# Mutating a minibinder against an iron-sulfur cluster assembly accessory protein

The target was the iron-sulfur cluster assembly accessory protein from Roseibium sp. RKSG952.

Target sequence: MRITPAAAAKIRELMDADCREGAFFRIGVKGGGCQGFEYEMEMDDLAREGDIRLELDGGVLVHDDVSTPFLSDAVIDWKSDLMGDRFEIENPIATSSCGCGISFSV

Starting minibinder sequence: GDEDEDLTFEEIEALFDEAERALERSPDDEQLRYLVRRLRRNFRRYRGRPSRYRAYAAFVRNILRRLQ

The two are predicted to dock like this:
């Protein structure tokens, strides 16, 4: 999994804005949705068994080992354009995705 | 029902067996086959530690629905 400089900067901003001490950015995959799988992205402050932590020059990204097979070749980017601000995930295992970008099929 | 919420290690292994058999009949999907094998390998590390069983069961069930 690669995190672009833009995404790492955004994660640092989200951590700085979070009132919880020790907050980090969590990314995961769950089963569900019309496409079969969904990305989950949220700020969290509670480490769990099997968590994998990535240091991003002052930012922290966490994912769990259940999600790792889905995310291992993914690129996480931050996009800011006229259509809005969002994290964008480029994932070679995804065969299709919905227009919102959070659901995908394999 | 309540008995369907928590699968045993062996029941989840049976779901993975079913997924791998279905993929043998569809050999063109190498990426999905590789994903299933990686999921299964990681699942097996949790034998006797059921904290992740529900997540693996959900993943392999969704893959099976895709293959039908």
């Amino acid at each position: 999994m690669r995190i672009t400089p833009a995404a790492a900067a955004k994660i640092r901003e989200l951590m700085d804005a979070d009132c919880r001490e020790g907050a980090f950015f969590r990314i995961g995959v769950k089963g569900g949705g019309c496409q079969g799988f969904e990305y989950e992205m949220e700020m969290d402050d509670l480490a769990r068994e099997g968590d994998i932590r990535l240091e991003l020059d002052g930012g922290v990204l966490v994912h769990d080992d259940v999600s790792t097979p889905f995310l291992s070749d993914a690129v996480i980017d931050w996009k800011s354009d006229l259509m809005g601000d969002r994290f964008e995930i480029e994932n070679p295992i995804a065969t299709s995705s919905c227009g919102c970008g959070i659901s995908f099929s394999v | 029902g309540d008995e369907d919420e928590d699968l045993t290690f062996e029941e989840i292994e049976a779901l993975f067996d079913e997924a791998e058999r279905a993929l043998e009949r569809s050999p063109d999907d190498e990426q999905l086959r590789y994903l299933v094998r990686r999921l299964r390998r990681n699942f097996r590390r949790y034998r006797g530690r059921p904290s992740r069983y529900r997540a693996y069961a959900a993943f392999v069930r969704n893959i099976l629905r895709r293959l039908q």

All structures were modeled, and every statement about binding is a prediction drawn from those models.

## Step 1

R52K+F59R was predicted to weaken binding greatly relative to the starting design, which remained the reference. In binder helix 3, R52 had formed a salt bridge with target D65, while F59 had nestled among target V29, K30, G31, F37, V66 and F70. The variant could not be placed reliably, perhaps because a charged arginine suited that largely nonpolar patch poorly.

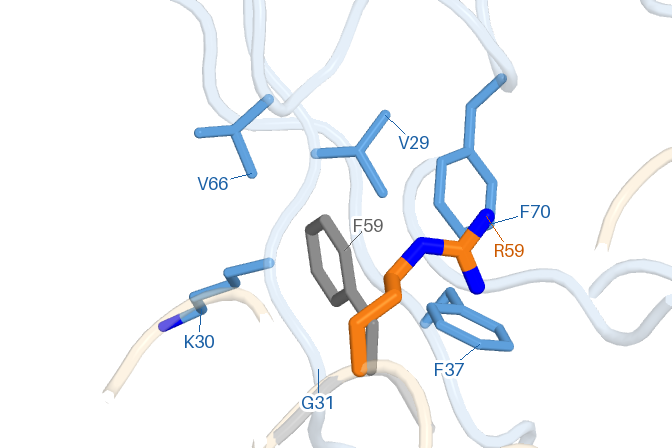
F59R, overlaid on the reference pose, with the old side chain gray, the new one orange and target residues, including V29, F37 and F70, blue. Only one of the repeated predictions is pictured each time, with dashes for its possible hydrogen bonds; the text counts only contacts that most of the models share.

## Step 2

R38I+L39Y, in binder helix 2, was computed to be strongly unfavorable. Binder R38 had hydrogen-bonded to target S72, and binder L39 had rested against target P69 and F70. Tyrosine may have been too bulky for the leucine's place, but no dependable pose emerged to show it.

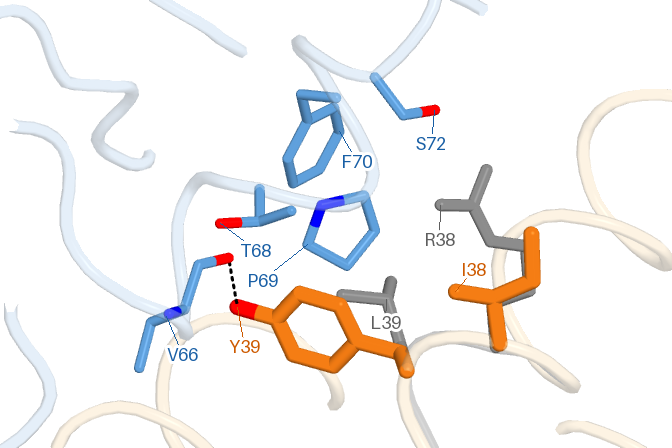
R38I+L39Y beside target P69, F70 and S72.

## Step 3

R38A+L39K+R52K was predicted to weaken binding sharply. The binder's placement became uncertain. Lysine put a charge where binder L39 had met the hydrophobic rings of target P69 and F70, a plausible cost that could not be separated from the loss of both arginines.

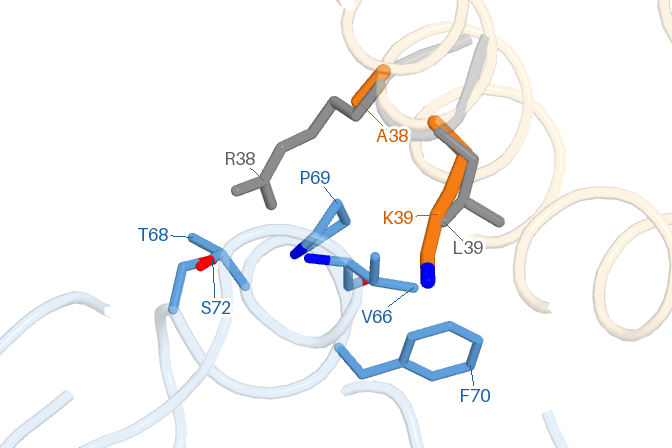
R38A+L39K, overlaid on the reference pose, near target P69, F70 and S72.

## Step 4

Q31L+R52H was computed to be unfavorable. Binder Q31 had only grazed target P92 and I93, whereas binder R52 had linked the backbone of target E49 with target D65. Shorter and mostly neutral, histidine probably made a poor substitute, although the new pose was too uncertain to interpret.

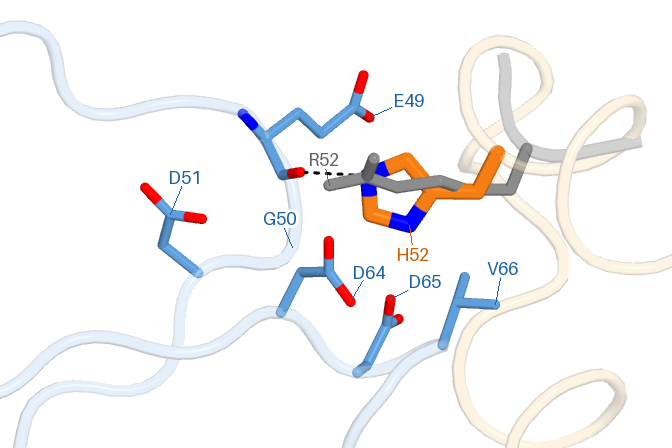
R52H among target E49, D51, D64 and D65.

## Step 5

Y34R+N42V+N62R was predicted to strengthen binding and became the reference. In helix 2, binder R34 came within reach of target D73, and binder V42 settled against target D65 and P69, which asparagine had only brushed. In helix 3, binder R62 kept the contact with target F37 and the backbone hydrogen bond to target G36, and added target G31.

Binder R38 also exchanged its hydrogen bond to target S72 for a salt bridge with D73. Closer packing and better charge pairing may both have contributed.

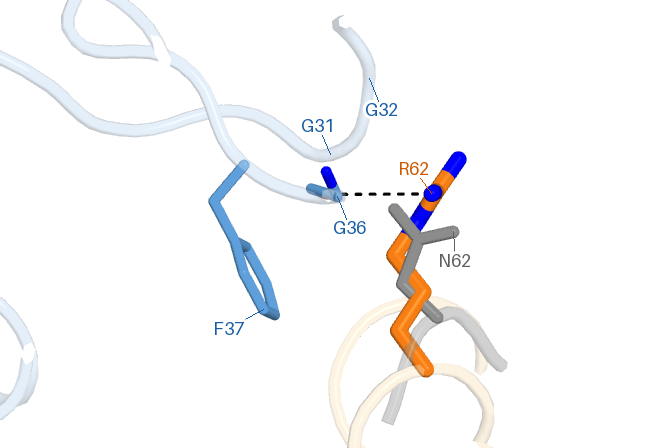
N62R alongside target G31, G32, G36 and F37.

## Step 6

D29R+L35A+Y56A was computed to be favorable and was carried forward. Binder loop residue 29, previously without a steady partner, now hydrogen-bonded to the backbone of target V106. Both alanines gave up packing: binder A35 only skimmed target P69 and I93, losing F70 and V106, and binder A56 scarcely reached target V66.

Smaller side chains may have let the helices settle differently, since binder Q31, V42 and R52 gained packing against target P92, V66 and E49, respectively.

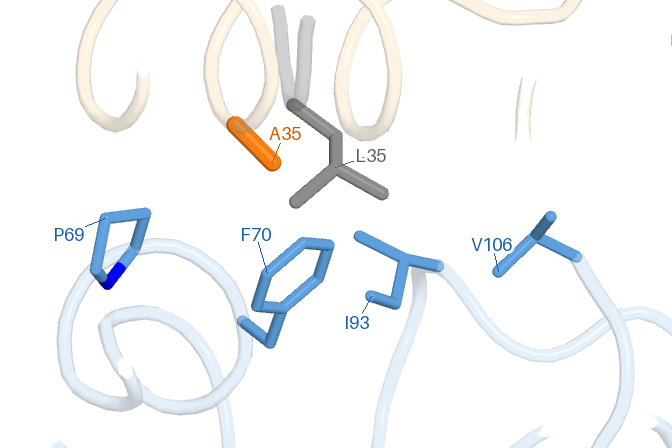
L35A facing target P69, F70, I93 and V106.

## Step 7

L32M+R45A+F59Q was predicted to weaken binding substantially. Binder M32 added contact with target I93, but R45A removed a salt bridge to target D65. Binder Q59 hydrogen-bonded to the backbones of target V29 and V66, yet retained packing only against F70. The new polar bonds apparently did not repay the lost hydrophobic contact and charge pair.

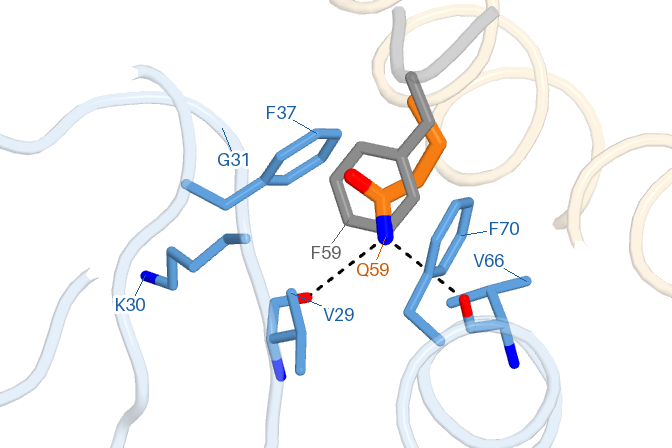
F59Q amid target V29, F37, V66 and F70.

## Step 8

R34Y+V42I+Y46E was computed to be highly unfavorable. R34Y removed a salt bridge with target D73, and binder I42 touched target P69 in place of V66. Binder Y46 had hydrogen-bonded to target D65; glutamate instead set a negative charge near both D65 and E49 of the target, making repulsion a likely contributor.

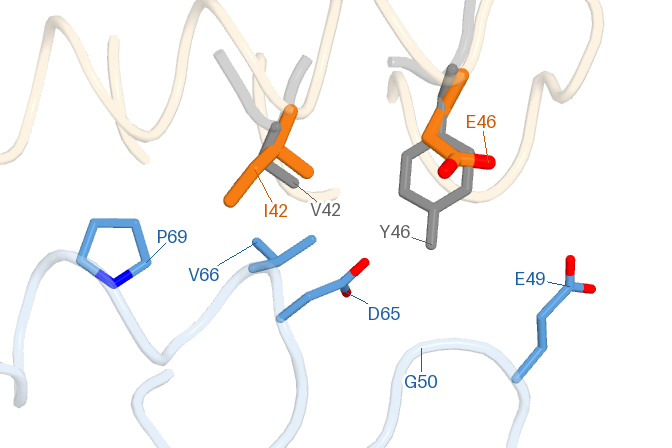
V42I+Y46E near target E49, D65, V66 and P69.

## Step 9

L39W+R49Y+R62S was predicted to weaken binding markedly. No trustworthy pose was found. Tryptophan may have crowded target P69 and F70, while the other mutations removed the binder loop arginine paired with target E49 and the helix 3 arginine lying along target G31 and F37.

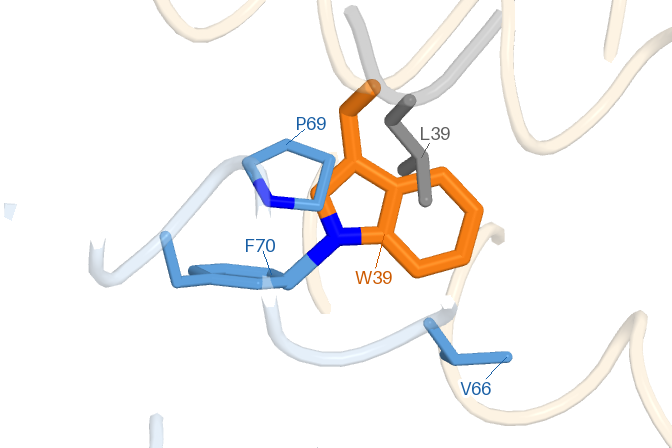
L39W with target V66, P69 and F70.

## Step 10

F59L+I63V was computed to be favorable, giving a new reference. Both helix 3 side chains shrank but stayed hydrophobic: binder L59 kept target K30 and F37, and binder V63 kept target F70. Although each touched less of the target, binder A35 gained packing against target F70, and binder L39 and A55 against target V66. The trimming may have allowed a closer fit overall.

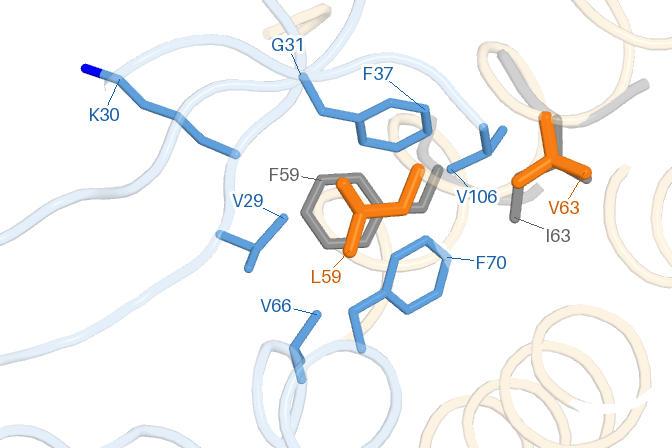
F59L+I63V beside target K30, F37, V66 and F70.

## Step 11

For L59K+R62A+V63I, the prediction was much weaker binding. Binder K59 hydrogen-bonded to the backbone of target V29 but lay among nonpolar F37, V66 and F70, where shielding a charge from water was probably costly. Binder A62 lost target G31 and G36. Renewed contact between binder I63 and target F37 did not make up the difference.

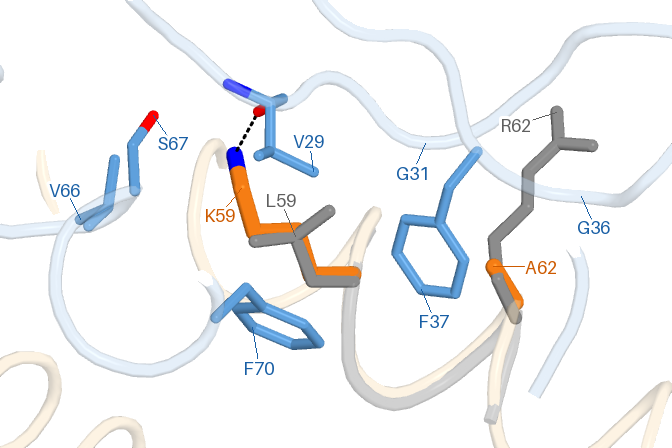
L59K+R62A among target V29, G31, G36, F37 and F70.

## Step 12

R29W+L32F+R62H was computed to be very unfavorable. Binder W29 lost the backbone hydrogen bond to target V106, and the larger binder F32 left target I93 for F37 and F70. Binder H62 kept much the same partners as arginine. The lost hydrogen bond may have mattered, as may a broken salt bridge between binder R38 and target D73.

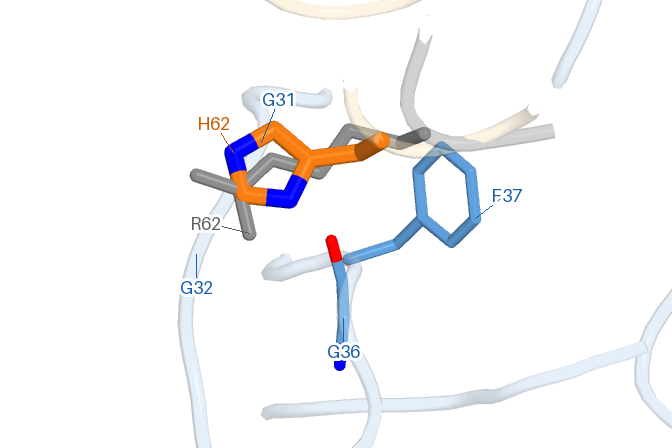
R62H next to target G31, G36 and F37.

## Step 13

R38L+L39F+R66K was predicted to weaken binding severely. The model gave no reliable placement. Leucine could not reproduce binder R38's polar bonds to target S72 and D73, and R66K altered a side chain that had rested on target V106. As with tyrosine and tryptophan, a ring at binder position 39 may have fitted poorly against target V66, P69 and F70.

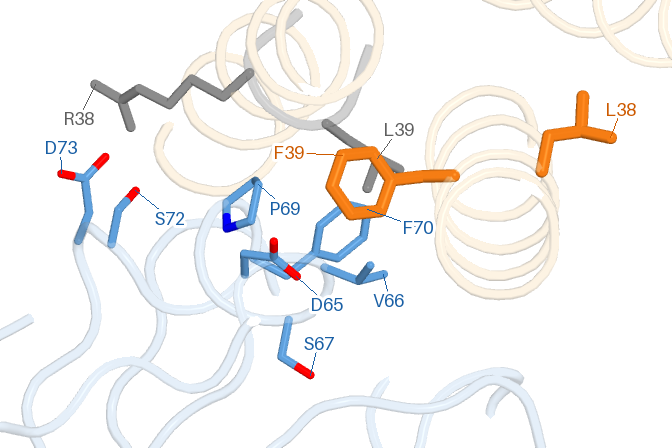
R38L+L39F, overlaid on the reference pose, near target V66, P69, F70, S72 and D73.

## Step 14

R38K+R52Q+A56R was computed to be strongly unfavorable. Binder K38 kept only target P69, and binder Q52 still touched target E49 but lost the salt bridges to E49 and D65. Binder R56 took over the D65 bridge, yet the pose shifted and binder V42 and A55 left target V66. Moving the positive charge one helical turn thus seemed an imperfect replacement.

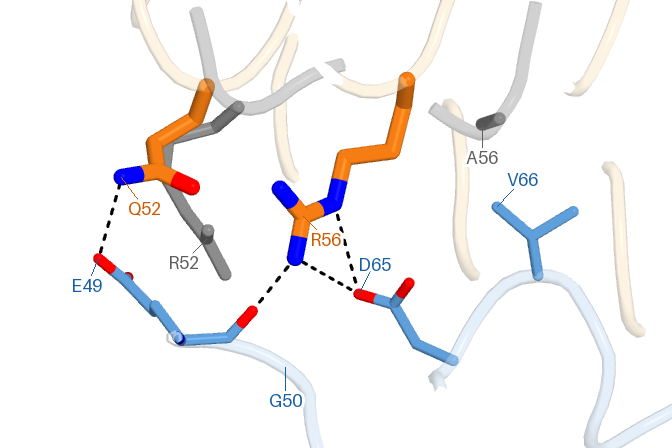
R52Q+A56R near target E49, D65 and V66, with the old binder overlaid on the new pose.

## Step 15

L39V+R66W was predicted to weaken binding considerably. The shorter binder V39 held target P69 and F70 but no longer reached V66, and binder W66 left target V106 for Q35, G36 and S105. Binder R38 and R52 lost their bridges to target D73 and E49, respectively, though R52 gained one to target D64. The new contacts apparently did not offset those lost.

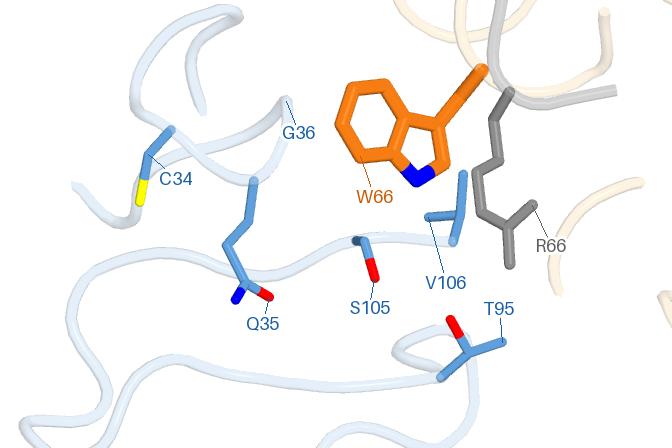
R66W among target Q35, G36, S105 and V106.

## Step 16

Q31A+R38N was computed to be roughly neutral, and the reference was kept. Binder A31 still touched target P92, while binder N38 retained target P69 but lost the bonds to S72 and D73. Those bonds were either dispensable or compensated by Q31A, which cautioned against blaming earlier setbacks on their loss alone.

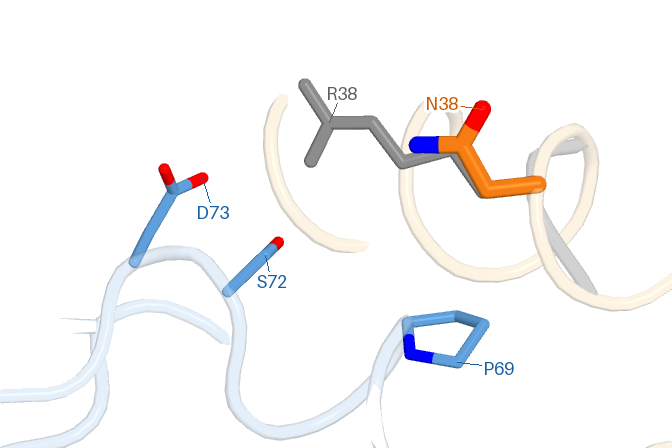
R38N beside target P69, S72 and D73.

## Step 17

G1Y+L32I+Y46F was predicted to weaken binding. Binder residue 1 made no lasting target contact in either form. Binder I32 added target F70, and binder F46 added target V66 while losing the hydroxyl that had bonded to target D65. The bridge from binder R38 to target D73 also disappeared. These mixed changes pointed to no clear cause.

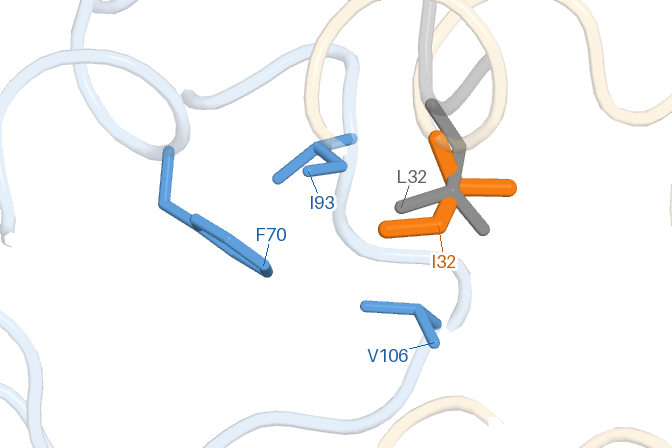
L32I facing target F70, I93 and V106.

## Step 18

Q31K+R52D was computed to be highly unfavorable. Binder K31 preserved the contact with target P92, but binder D52 lost all of arginine's interactions, including the salt bridges to target E49 and D65. Reversing the charge opposite this acidic patch was the likeliest explanation.

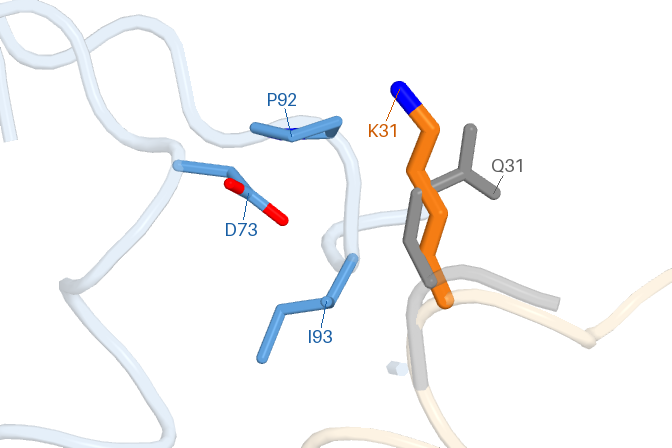
Q31K near target D73, P92 and I93.

## Step 19

Q31A+Y46L was predicted to strengthen binding and became the reference. Binder A31 lay against target I93 as well as P92, suggesting that a small side chain allowed a closer approach to that loop. Binder L46 gave up the hydrogen bond to target D65 and only brushed D65 and V66, while binder R52 lost its backbone bond to target E49. The contacts explained the gain only in part, and neither mutation was tested alone.

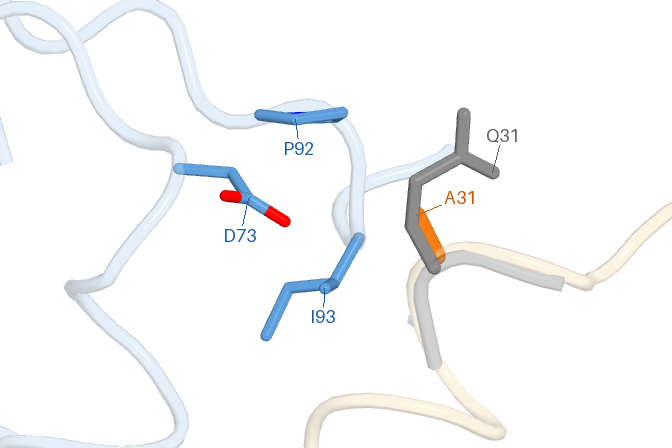
Q31A near target D73, P92 and I93.

## The final design and what the predictions favored

The best design came from step 19 and was predicted to bind far more strongly than the start. It carried D29R+Q31A+Y34R+L35A+N42V+Y46L+Y56A+F59L+N62R+I63V.

Final sequence: GDEDEDLTFEEIEALFDEAERALERSPDREALRRAVRRLRRVFRRLRGRPSRYRAAAALVRRVLRRLQ

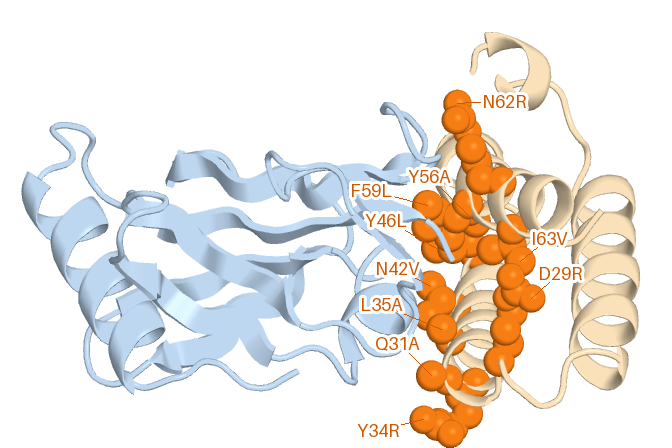
The final complex, with the target pale blue, the binder pale orange and side chains that differ from the start as orange spheres.

Because mutations always came in groups, the preferences at single positions remained inferences. At the center, the predictions favored modest aliphatic side chains: binder L39, V42, L59 and V63 together covered target V29, F37, V66, P69 and F70. Beside them, binder A31, L32 and A35 met target P92, I93, V106 and F70. Leucine was retained at binder position 39 in every improvement.

Around this center, the predictions favored arginines. Binder R49 and R52 faced the acidic patch of target E49 and D65, and binder R34 and R38 paired with target D73, although R38 appeared replaceable in one setting. Binder R29 and R66 bonded to the backbone of target V106, and binder R62 lay along target G31, G36 and F37.

The predictions disfavored designs with charged or polar residues at binder position 59, aromatic, charged or shorter ones at 39, and acidic ones at 46 or 52. They leaned toward a compact hydrophobic center with a positively charged rim, even when trimming a side chain cost some of its own contacts.